# Mutating a minibinder against a Caulobacteraceae PepSY domain protein

The starting design is an 81-residue minibinder that rests two helices against the strands and neighbouring loops of its target, a PepSY domain-containing protein from Caulobacteraceae.

Target sequence: MSRLVLTFAALAVLTPAIGHASSPDAWAAFQADVRAKCLAAAQAQGMKTPEVIVHPLGTEAYGVAVLREGTDKRICVYGKQSKKVELTPAT

Starting binder: ESLKEELIELIEELLEESESIDDKKFLEILMKLVEDNPDDKLSKSDKKFFFFIVQFLKEKFPDDENIKKLYEKFKKKIEQN

This is the structural model for those sequences.
């Protein structure tokens, strides 16, 4: 019982069939870079520990993340070539 | 005219009307995302991405009727496809 449940859950977690892209490690590294740089930019602008959600939808040139801390909600765009980010200002 | 073009025109109008530097920067960032779409056909993924953009516009400018109208257009198109 527990072994089958664990195996079933582990297969669902351990086989992240994220479209079986040509480079899952590159996709994961990209997502991590977007998260890290958007977080750093947000902290430089005064956010402390925002929730960072890297959006799976991007554009040809940009990665996108949403940052939220309380009522402060921002979009972060990540240039795929430059690897630099730009963050919407506080409302 | 396409929904992408309607969104671009809406952001351009908002930029012209805005006197706030912060609002202009917000709109310019969103315009970058909208304009950087190479698909001349609005695929299902593109419609969802533009809907995501319009949601941010609606949250930023909750009383703007043109944004509300465009929001409903995108929502309807996504639900039908």
């Amino acid at each position: 019982m527990s072994r089958l449940v664990l195996t079933f859950a582990a297969l669902a977690v351990l086989t992240p069939a994220i479209g079986h892209a040509s480079s899952p490690d590159a996709w994961a590294a990209f997502q991590a870079d977007v998260r890290a740089k958007c977080l750093a930019a947000a902290q430089a602008q005064g956010m402390k520990t925002p929730e960072v959600i890297v959006h799976p939808l991007g554009t040809e040139a940009y990665g996108v993340a949403v940052l939220r801390e309380g009522t402060d909600k921002r979009i972060c765009v990540y240039g795929k070539q430059s690897k630099k980010v730009e963050l919407t200002p506080a409302t | 005219e396409s929904l992408k073009e309607e969104l671009i025109e809406l952001i351009e109008e908002l930029l012209e009307e805005s006197e706030s530097i912060d609002d202009k920067k917000f709109l310019e960032i969103l315009m970058k995302l909208v304009e950087d779409n190479p698909d001349d056909k609005l695929s299902k993924s593109d419609k969802k991405f533009f809907f995501f953009i319009v949601q941010f516009l609606k949250e930023k400018f909750p009383d703007d009727e043109n944004i509300k109208k465009l929001y409903e257009k995108f929502k309807k198109k996504i639900e039908q496809n």

Binder helix 2 lays Ile29 and Leu33 around target Val77, while its Lys32 forms a salt bridge with target Glu86. On helix 3, Phe49, Phe52 and Phe56 cover a stretch that includes target Val64, Val66 and Ile75.

All structures here are computed, and each effect comes from comparing modelled interfaces, with nothing measured. Every step mutates the binder and is judged against the parent sequence, the best design up to that point.

## Step 1

What happens with Phe26→Asp and Leu33→Ser?

Prediction: The variant ranks far worse, with no reliable binding pose. Phe26 lies against target Thr88, and Leu33 against target Thr59, Tyr62, Val64 and Val77. Small polar replacements probably leave this largely hydrophobic surface poorly covered.

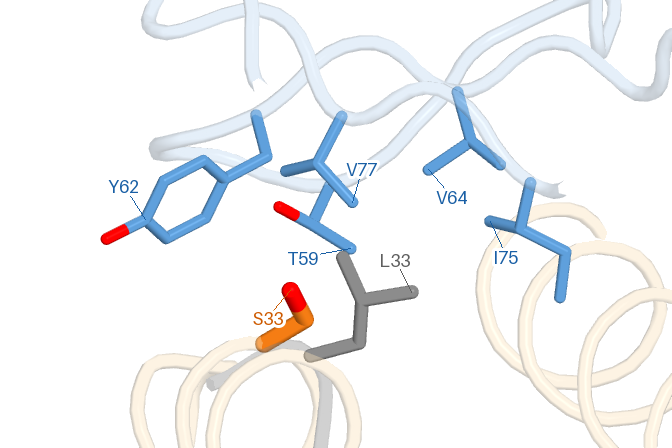
Leu33→Ser, with the old side chain gray, the new one orange, and target residues including Tyr62, Val64 and Val77 blue. These views use one predicted model apiece and draw its polar contacts as dashes; the text counts only contacts that most of the models share.

## Step 2

How do Lys25→Ile and Phe52→Ile fare?

Prediction: They come out far behind, and the binder's placement is uncertain. In the parent, Lys25 touches target Pro89 and Phe52 spans target His55, Val64 and Val66. Isoleucine is hydrophobic but may lack the ring's reach.

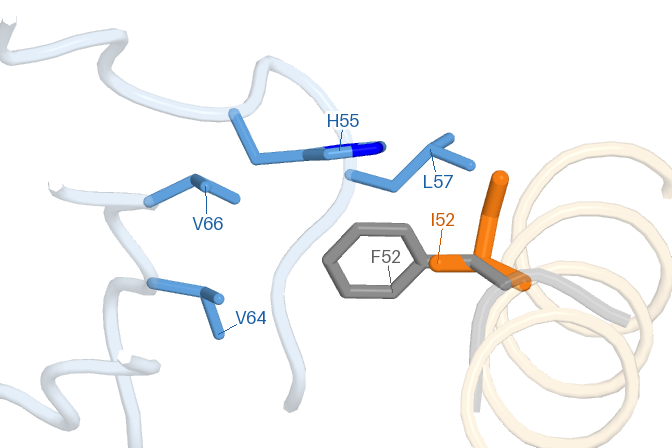
Phe52→Ile, overlaid on the parent pose by target His55, Val64 and Val66.

## Step 3

What follows from Phe26→Trp and Ile29→Arg?

Prediction: Predicted affinity falls sharply, and no dependable pose emerges. Tryptophan adds bulk beside target Thr88. Arginine could pair with target Glu86, but it also puts charge where Ile29 covers target Val77, a plausible cost.

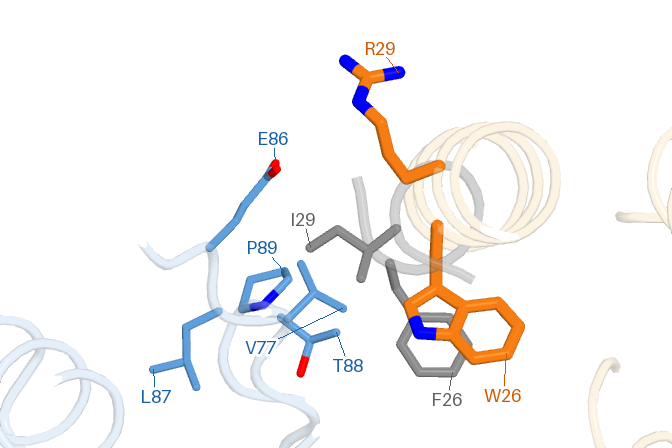
Ile29→Arg and Phe26→Trp, overlaid on the parent pose near target Val77, Glu86 and Thr88.

## Step 4

What do Phe49→Pro and Phe56→Val do?

Prediction: This is a much poorer predicted binder, without a settled position. It loses the ring over target Gly58, Thr59 and Val64 and the ring over target Val66, Lys73 and Ile75. Proline, lacking a backbone NH, may also distort helix 3.

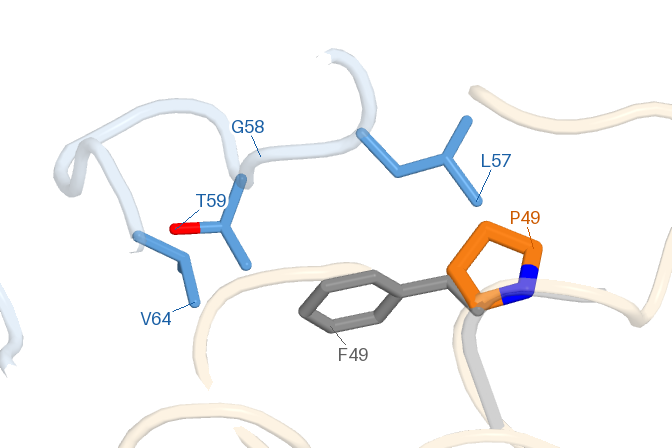
Phe49→Pro, overlaid on the parent pose by target Gly58, Thr59 and Val64.

## Step 5

How does the binder respond to Asp22→Arg and Leu33→Met?

Prediction: The pair is predicted to be very harmful, leaving the docking unclear. Arginine reverses the charge next to target Pro89, and flexible methionine may fill Leu33's site less snugly. Either could be responsible.

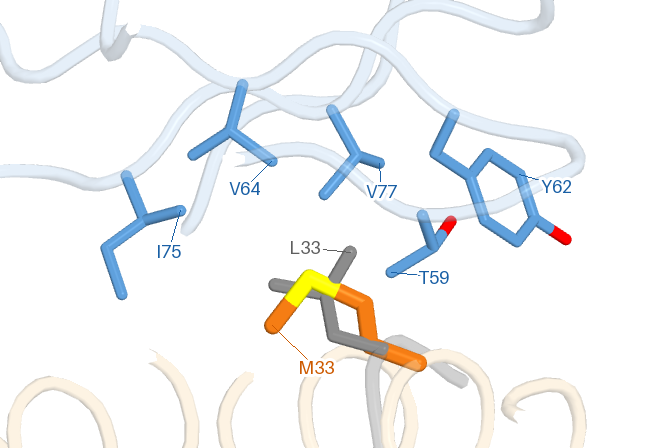
Leu33→Met, overlaid on the parent pose among target Tyr62, Val64 and Val77.

## Step 6

What is the effect of Lys25→Arg and Leu30→Lys?

Prediction: The design ranks far worse and finds no convincing pose. Arginine keeps the charge near target Pro89. Leu30 only grazes target Ile75, so the contacts explain little, though lysine may be unwelcome near that hydrophobic residue.

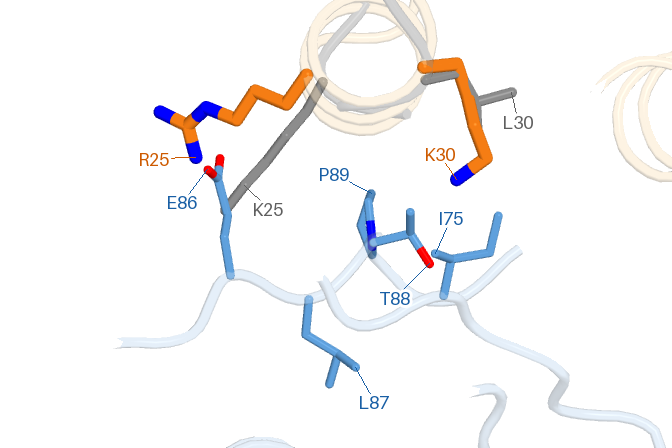
Lys25→Arg and Leu30→Lys, overlaid on the parent pose near target Ile75 and Pro89.

## Step 7

How do Ser45→Asp and Lys60→Arg compare with the parent?

Prediction: They come out ahead and form the new parent sequence. Asp45 rests against target Leu57, which serine hardly reached. Arg60 keeps lysine's contact with target Thr91 and adds a hydrogen bond to the backbone of target Pro89, a natural role for its guanidinium group. Either mutation may supply the gain.

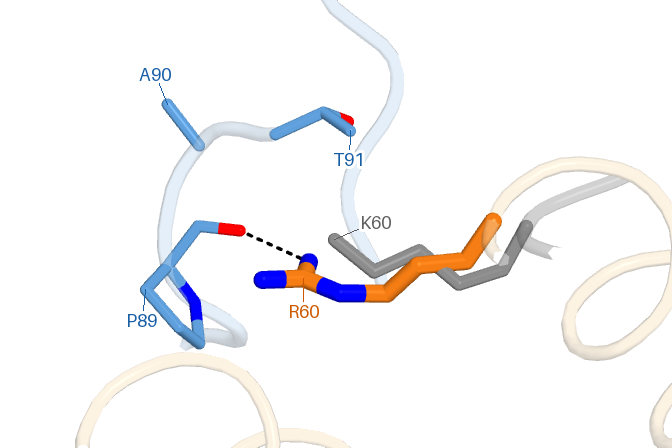
Lys60→Arg beside target Pro89, Ala90 and Thr91.

## Step 8

What comes of Asp22→Gly and Leu33→Val?

Prediction: Predicted affinity falls steeply. Gly22 scarcely reaches target Pro89, and Val33 keeps target Tyr62, Val64 and Val77 but loses Thr59. Elsewhere, binder Phe52 leaves target Val64 and binder Asp36 meets target Glu60. The shorter side chains may loosen the fit, and both favor helices less.

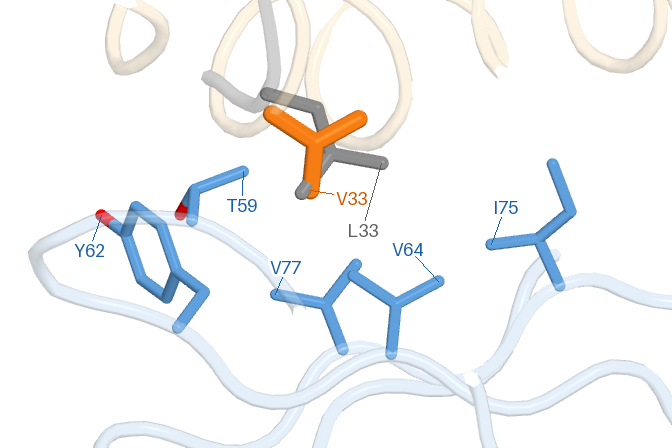
Leu33→Val among target Thr59, Tyr62, Val64 and Val77.

## Step 9

What happens with Leu33→Ile, Asp36→Glu and Arg60→Met?

Prediction: The trio lands far behind, with no trustworthy pose. Asp36 hydrogen-bonds to target Thr59 and the backbone of target Glu60 and Ala61, an arrangement that longer glutamate may not fit. Methionine cannot make Arg60's hydrogen bond, and isoleucine shifts the branch point at position 33.

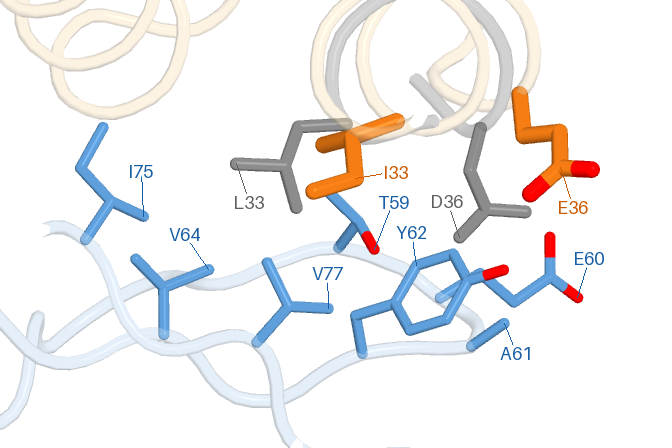
Asp36→Glu and Leu33→Ile, overlaid on the parent pose by target Thr59, Glu60, Ala61 and Tyr62.

## Step 10

How do Ile29→Leu, Lys41→Asn and Phe56→Asn fare?

Prediction: The result is a better predicted binder and becomes the parent sequence. Leu29 keeps target Val77, Glu86 and Thr88 and adds Leu87. Asn56 gives up the ring's contacts with target Val66 and Arg74, stays against Ile75 and hydrogen-bonds to Lys73, so a polar group appears workable here. Position 41, in a loop, has no lasting target contact before or after. No mutation can be credited alone.

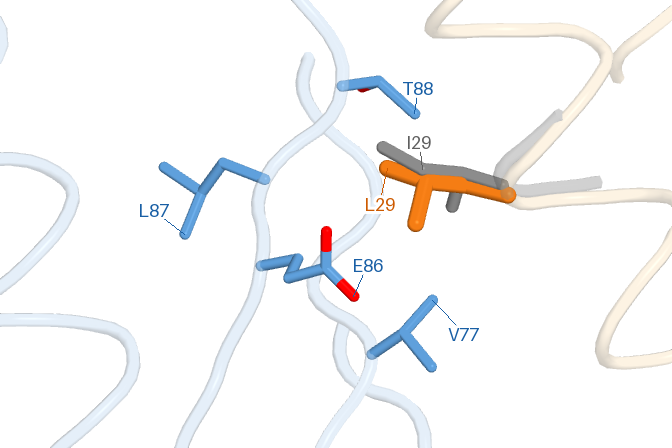
Ile29→Leu against target Val77, Glu86, Leu87 and Thr88.

## Step 11

What do Leu33→Tyr and Phe52→Asn do?

Prediction: They rank far worse, and the pose is unresolved. Tyrosine may crowd the space beside target Tyr62, while asparagine offers little hydrophobic cover for target Val64 and Val66.

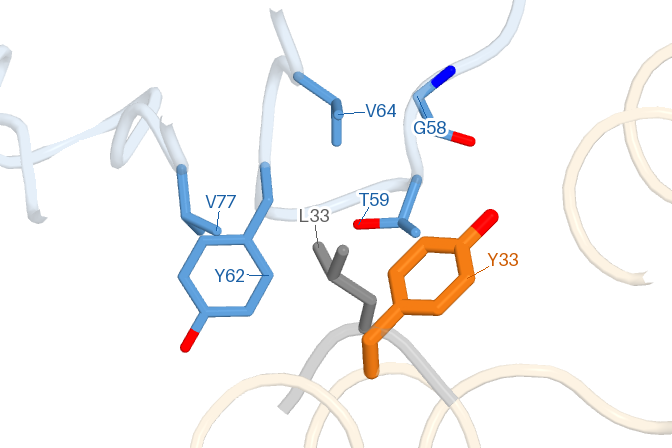
Leu33→Tyr, overlaid on the parent pose near target Tyr62, Val64 and Val77.

## Step 12

What follows from Phe26→Ile, Leu29→Ala and Leu33→Val?

Prediction: Together they are predicted to be highly harmful, giving no firm placement. Each shrinks a side chain on helix 2, probably leaving gaps over target Val77 and Thr88.

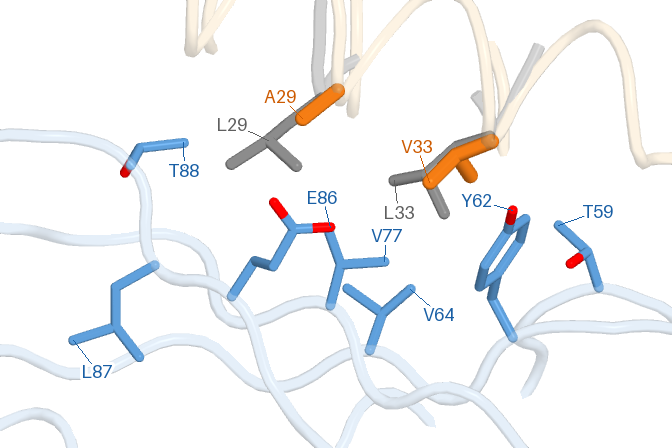
Leu33→Val and Leu29→Ala, overlaid on the parent pose by target Tyr62, Val77 and Thr88.

## Step 13

What is the effect of Asp22→Gln and Phe52→Leu?

Prediction: Predicted affinity drops a long way. Gln22 still touches target Pro89, but Leu52 keeps only target Val66, losing His55 and Val64. Binder Phe49 also leaves target Leu57 and Gly58, and Asn56 loses its hydrogen bond. Binder Phe26 gains target Pro89, while Asp36 nears the like charge of target Glu60. The pattern suggests that Phe52's ring helps seat helix 3.

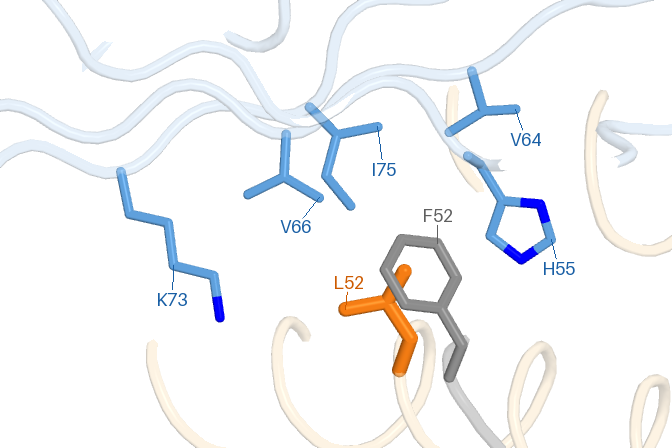
Phe52→Leu near target His55, Val64 and Val66.

## Step 14

How does the binder respond to Asp22→Phe and Asp36→Phe?

Prediction: It comes out far behind, lacking a credible pose. A ring might suit target Pro89, near position 22, but at position 36 it cannot replace aspartate's hydrogen bonds to the target loop.

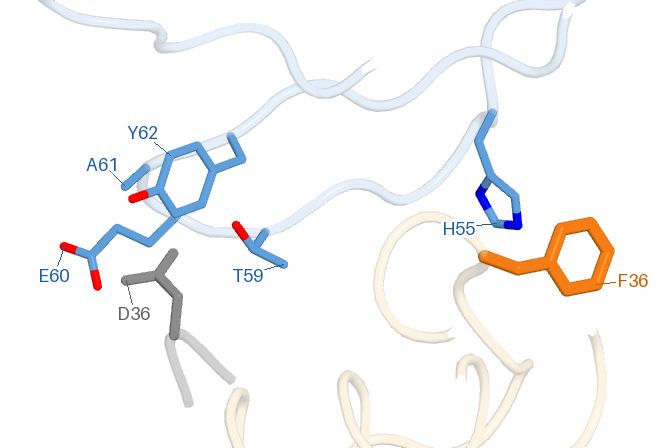
Asp36→Phe, overlaid on the parent pose by target Thr59, Glu60 and Ala61.

## Step 15

What comes of Leu29→Ile, Glu59→Arg and Arg60→Tyr?

Prediction: The variant ranks worse. Ile29 loses target Leu87. Arg59 hydrogen-bonds to target Thr91 but replaces the salt bridge to target Lys73 with a pairing of like charges, and binder Asn56 loses its bond to that lysine. Tyr60 touches target Thr91 without bonding to Pro89. The polar losses probably outweigh the gain.

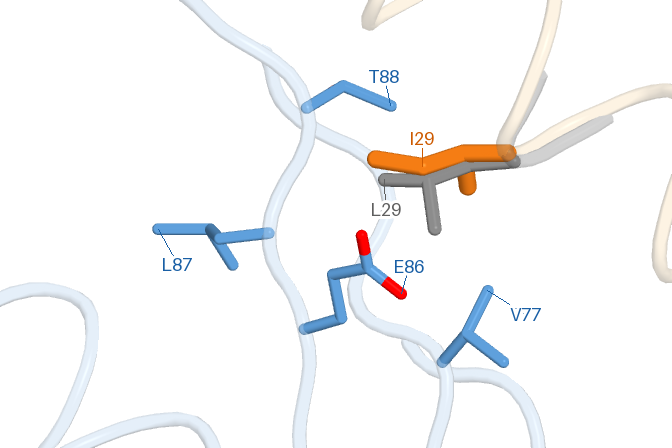
Leu29→Ile beside target Val77, Glu86, Leu87 and Thr88.

## Step 16

What happens with Phe26→Asn, Leu33→Phe and Phe52→Ala?

Prediction: This is a far poorer predicted binder, with its position in doubt. The rings covering target Thr88 and Val66 are gone, and the new ring may be too bulky for Leu33's site.

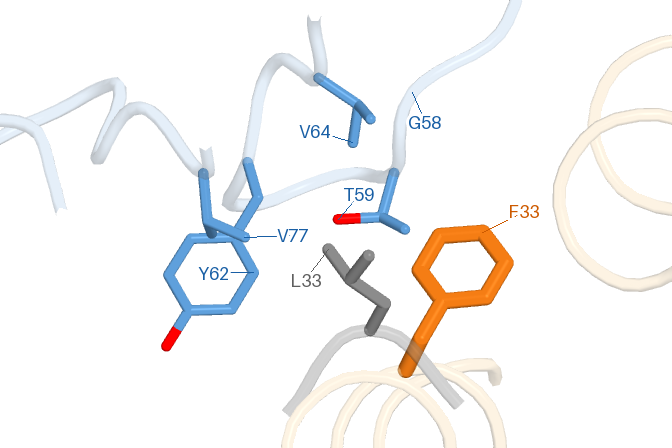
Leu33→Phe, overlaid on the parent pose among target Tyr62, Val64 and Val77.

## Step 17

How do Leu30→Met and Asn37→Leu fare?

Prediction: Predicted affinity rises, and both are carried forward. Neither position had a steady target contact in the parent. Now Met30 reaches target Ile75 and Leu37 rests on target Thr59, which binder Leu33 no longer touches. The pair seems to extend the hydrophobic contact outward, though their separate shares are unknown.

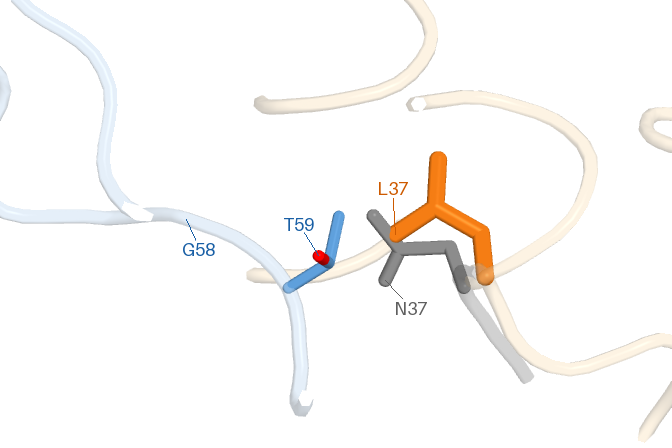
Asn37→Leu next to target Gly58 and Thr59.

## The resulting design

The best design overall combines the mutations of steps 7, 10 and 17. It ranks far better than the start, and its predicted interface is confident.

Final binder: ESLKEELIELIEELLEESESIDDKKFLELMMKLVEDLPDDNLSKDDKKFFFFIVQNLKERFPDDENIKKLYEKFKKKIEQN

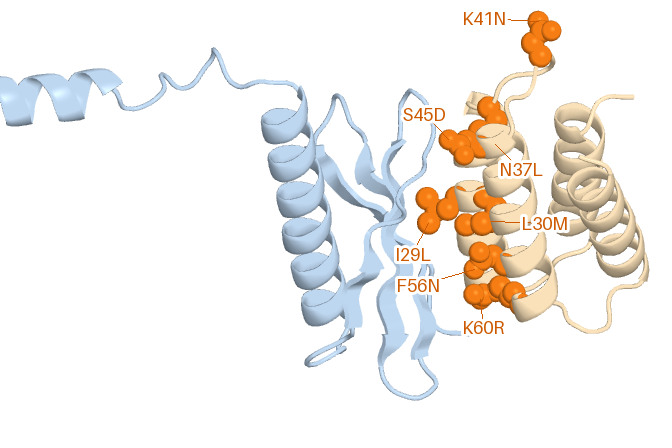
The whole final complex, with the target pale blue, the binder pale orange and side chains that differ from the start as orange spheres.

## What this target wants from a binder

The predictions favor closely fitted hydrophobic side chains over target Val64, Val66, Ile75 and Val77, supplied by binder Leu29, Met30, Leu33, Phe49 and Phe52. Phe26 and Leu37 extend that cover to target Thr88 and Thr59. Every variant replacing Phe26, Leu33 or Phe52 ranks far worse, although each also carries other mutations.

Around this patch, the predictions favor polar groups matched to their partners. Binder Asp36 bonds to the target loop from Thr59 to Ala61, and Lys32 pairs with target Glu86. Asn56 and Glu59 engage target Lys73, and Arg60 reaches the backbone of target Pro89.

The modelled losses argue against shrinking or reshaping the central hydrophobic residues, putting charge at positions 29 or 30, placing proline in helix 3, replacing Asp36, or pointing a positive charge at target Lys73.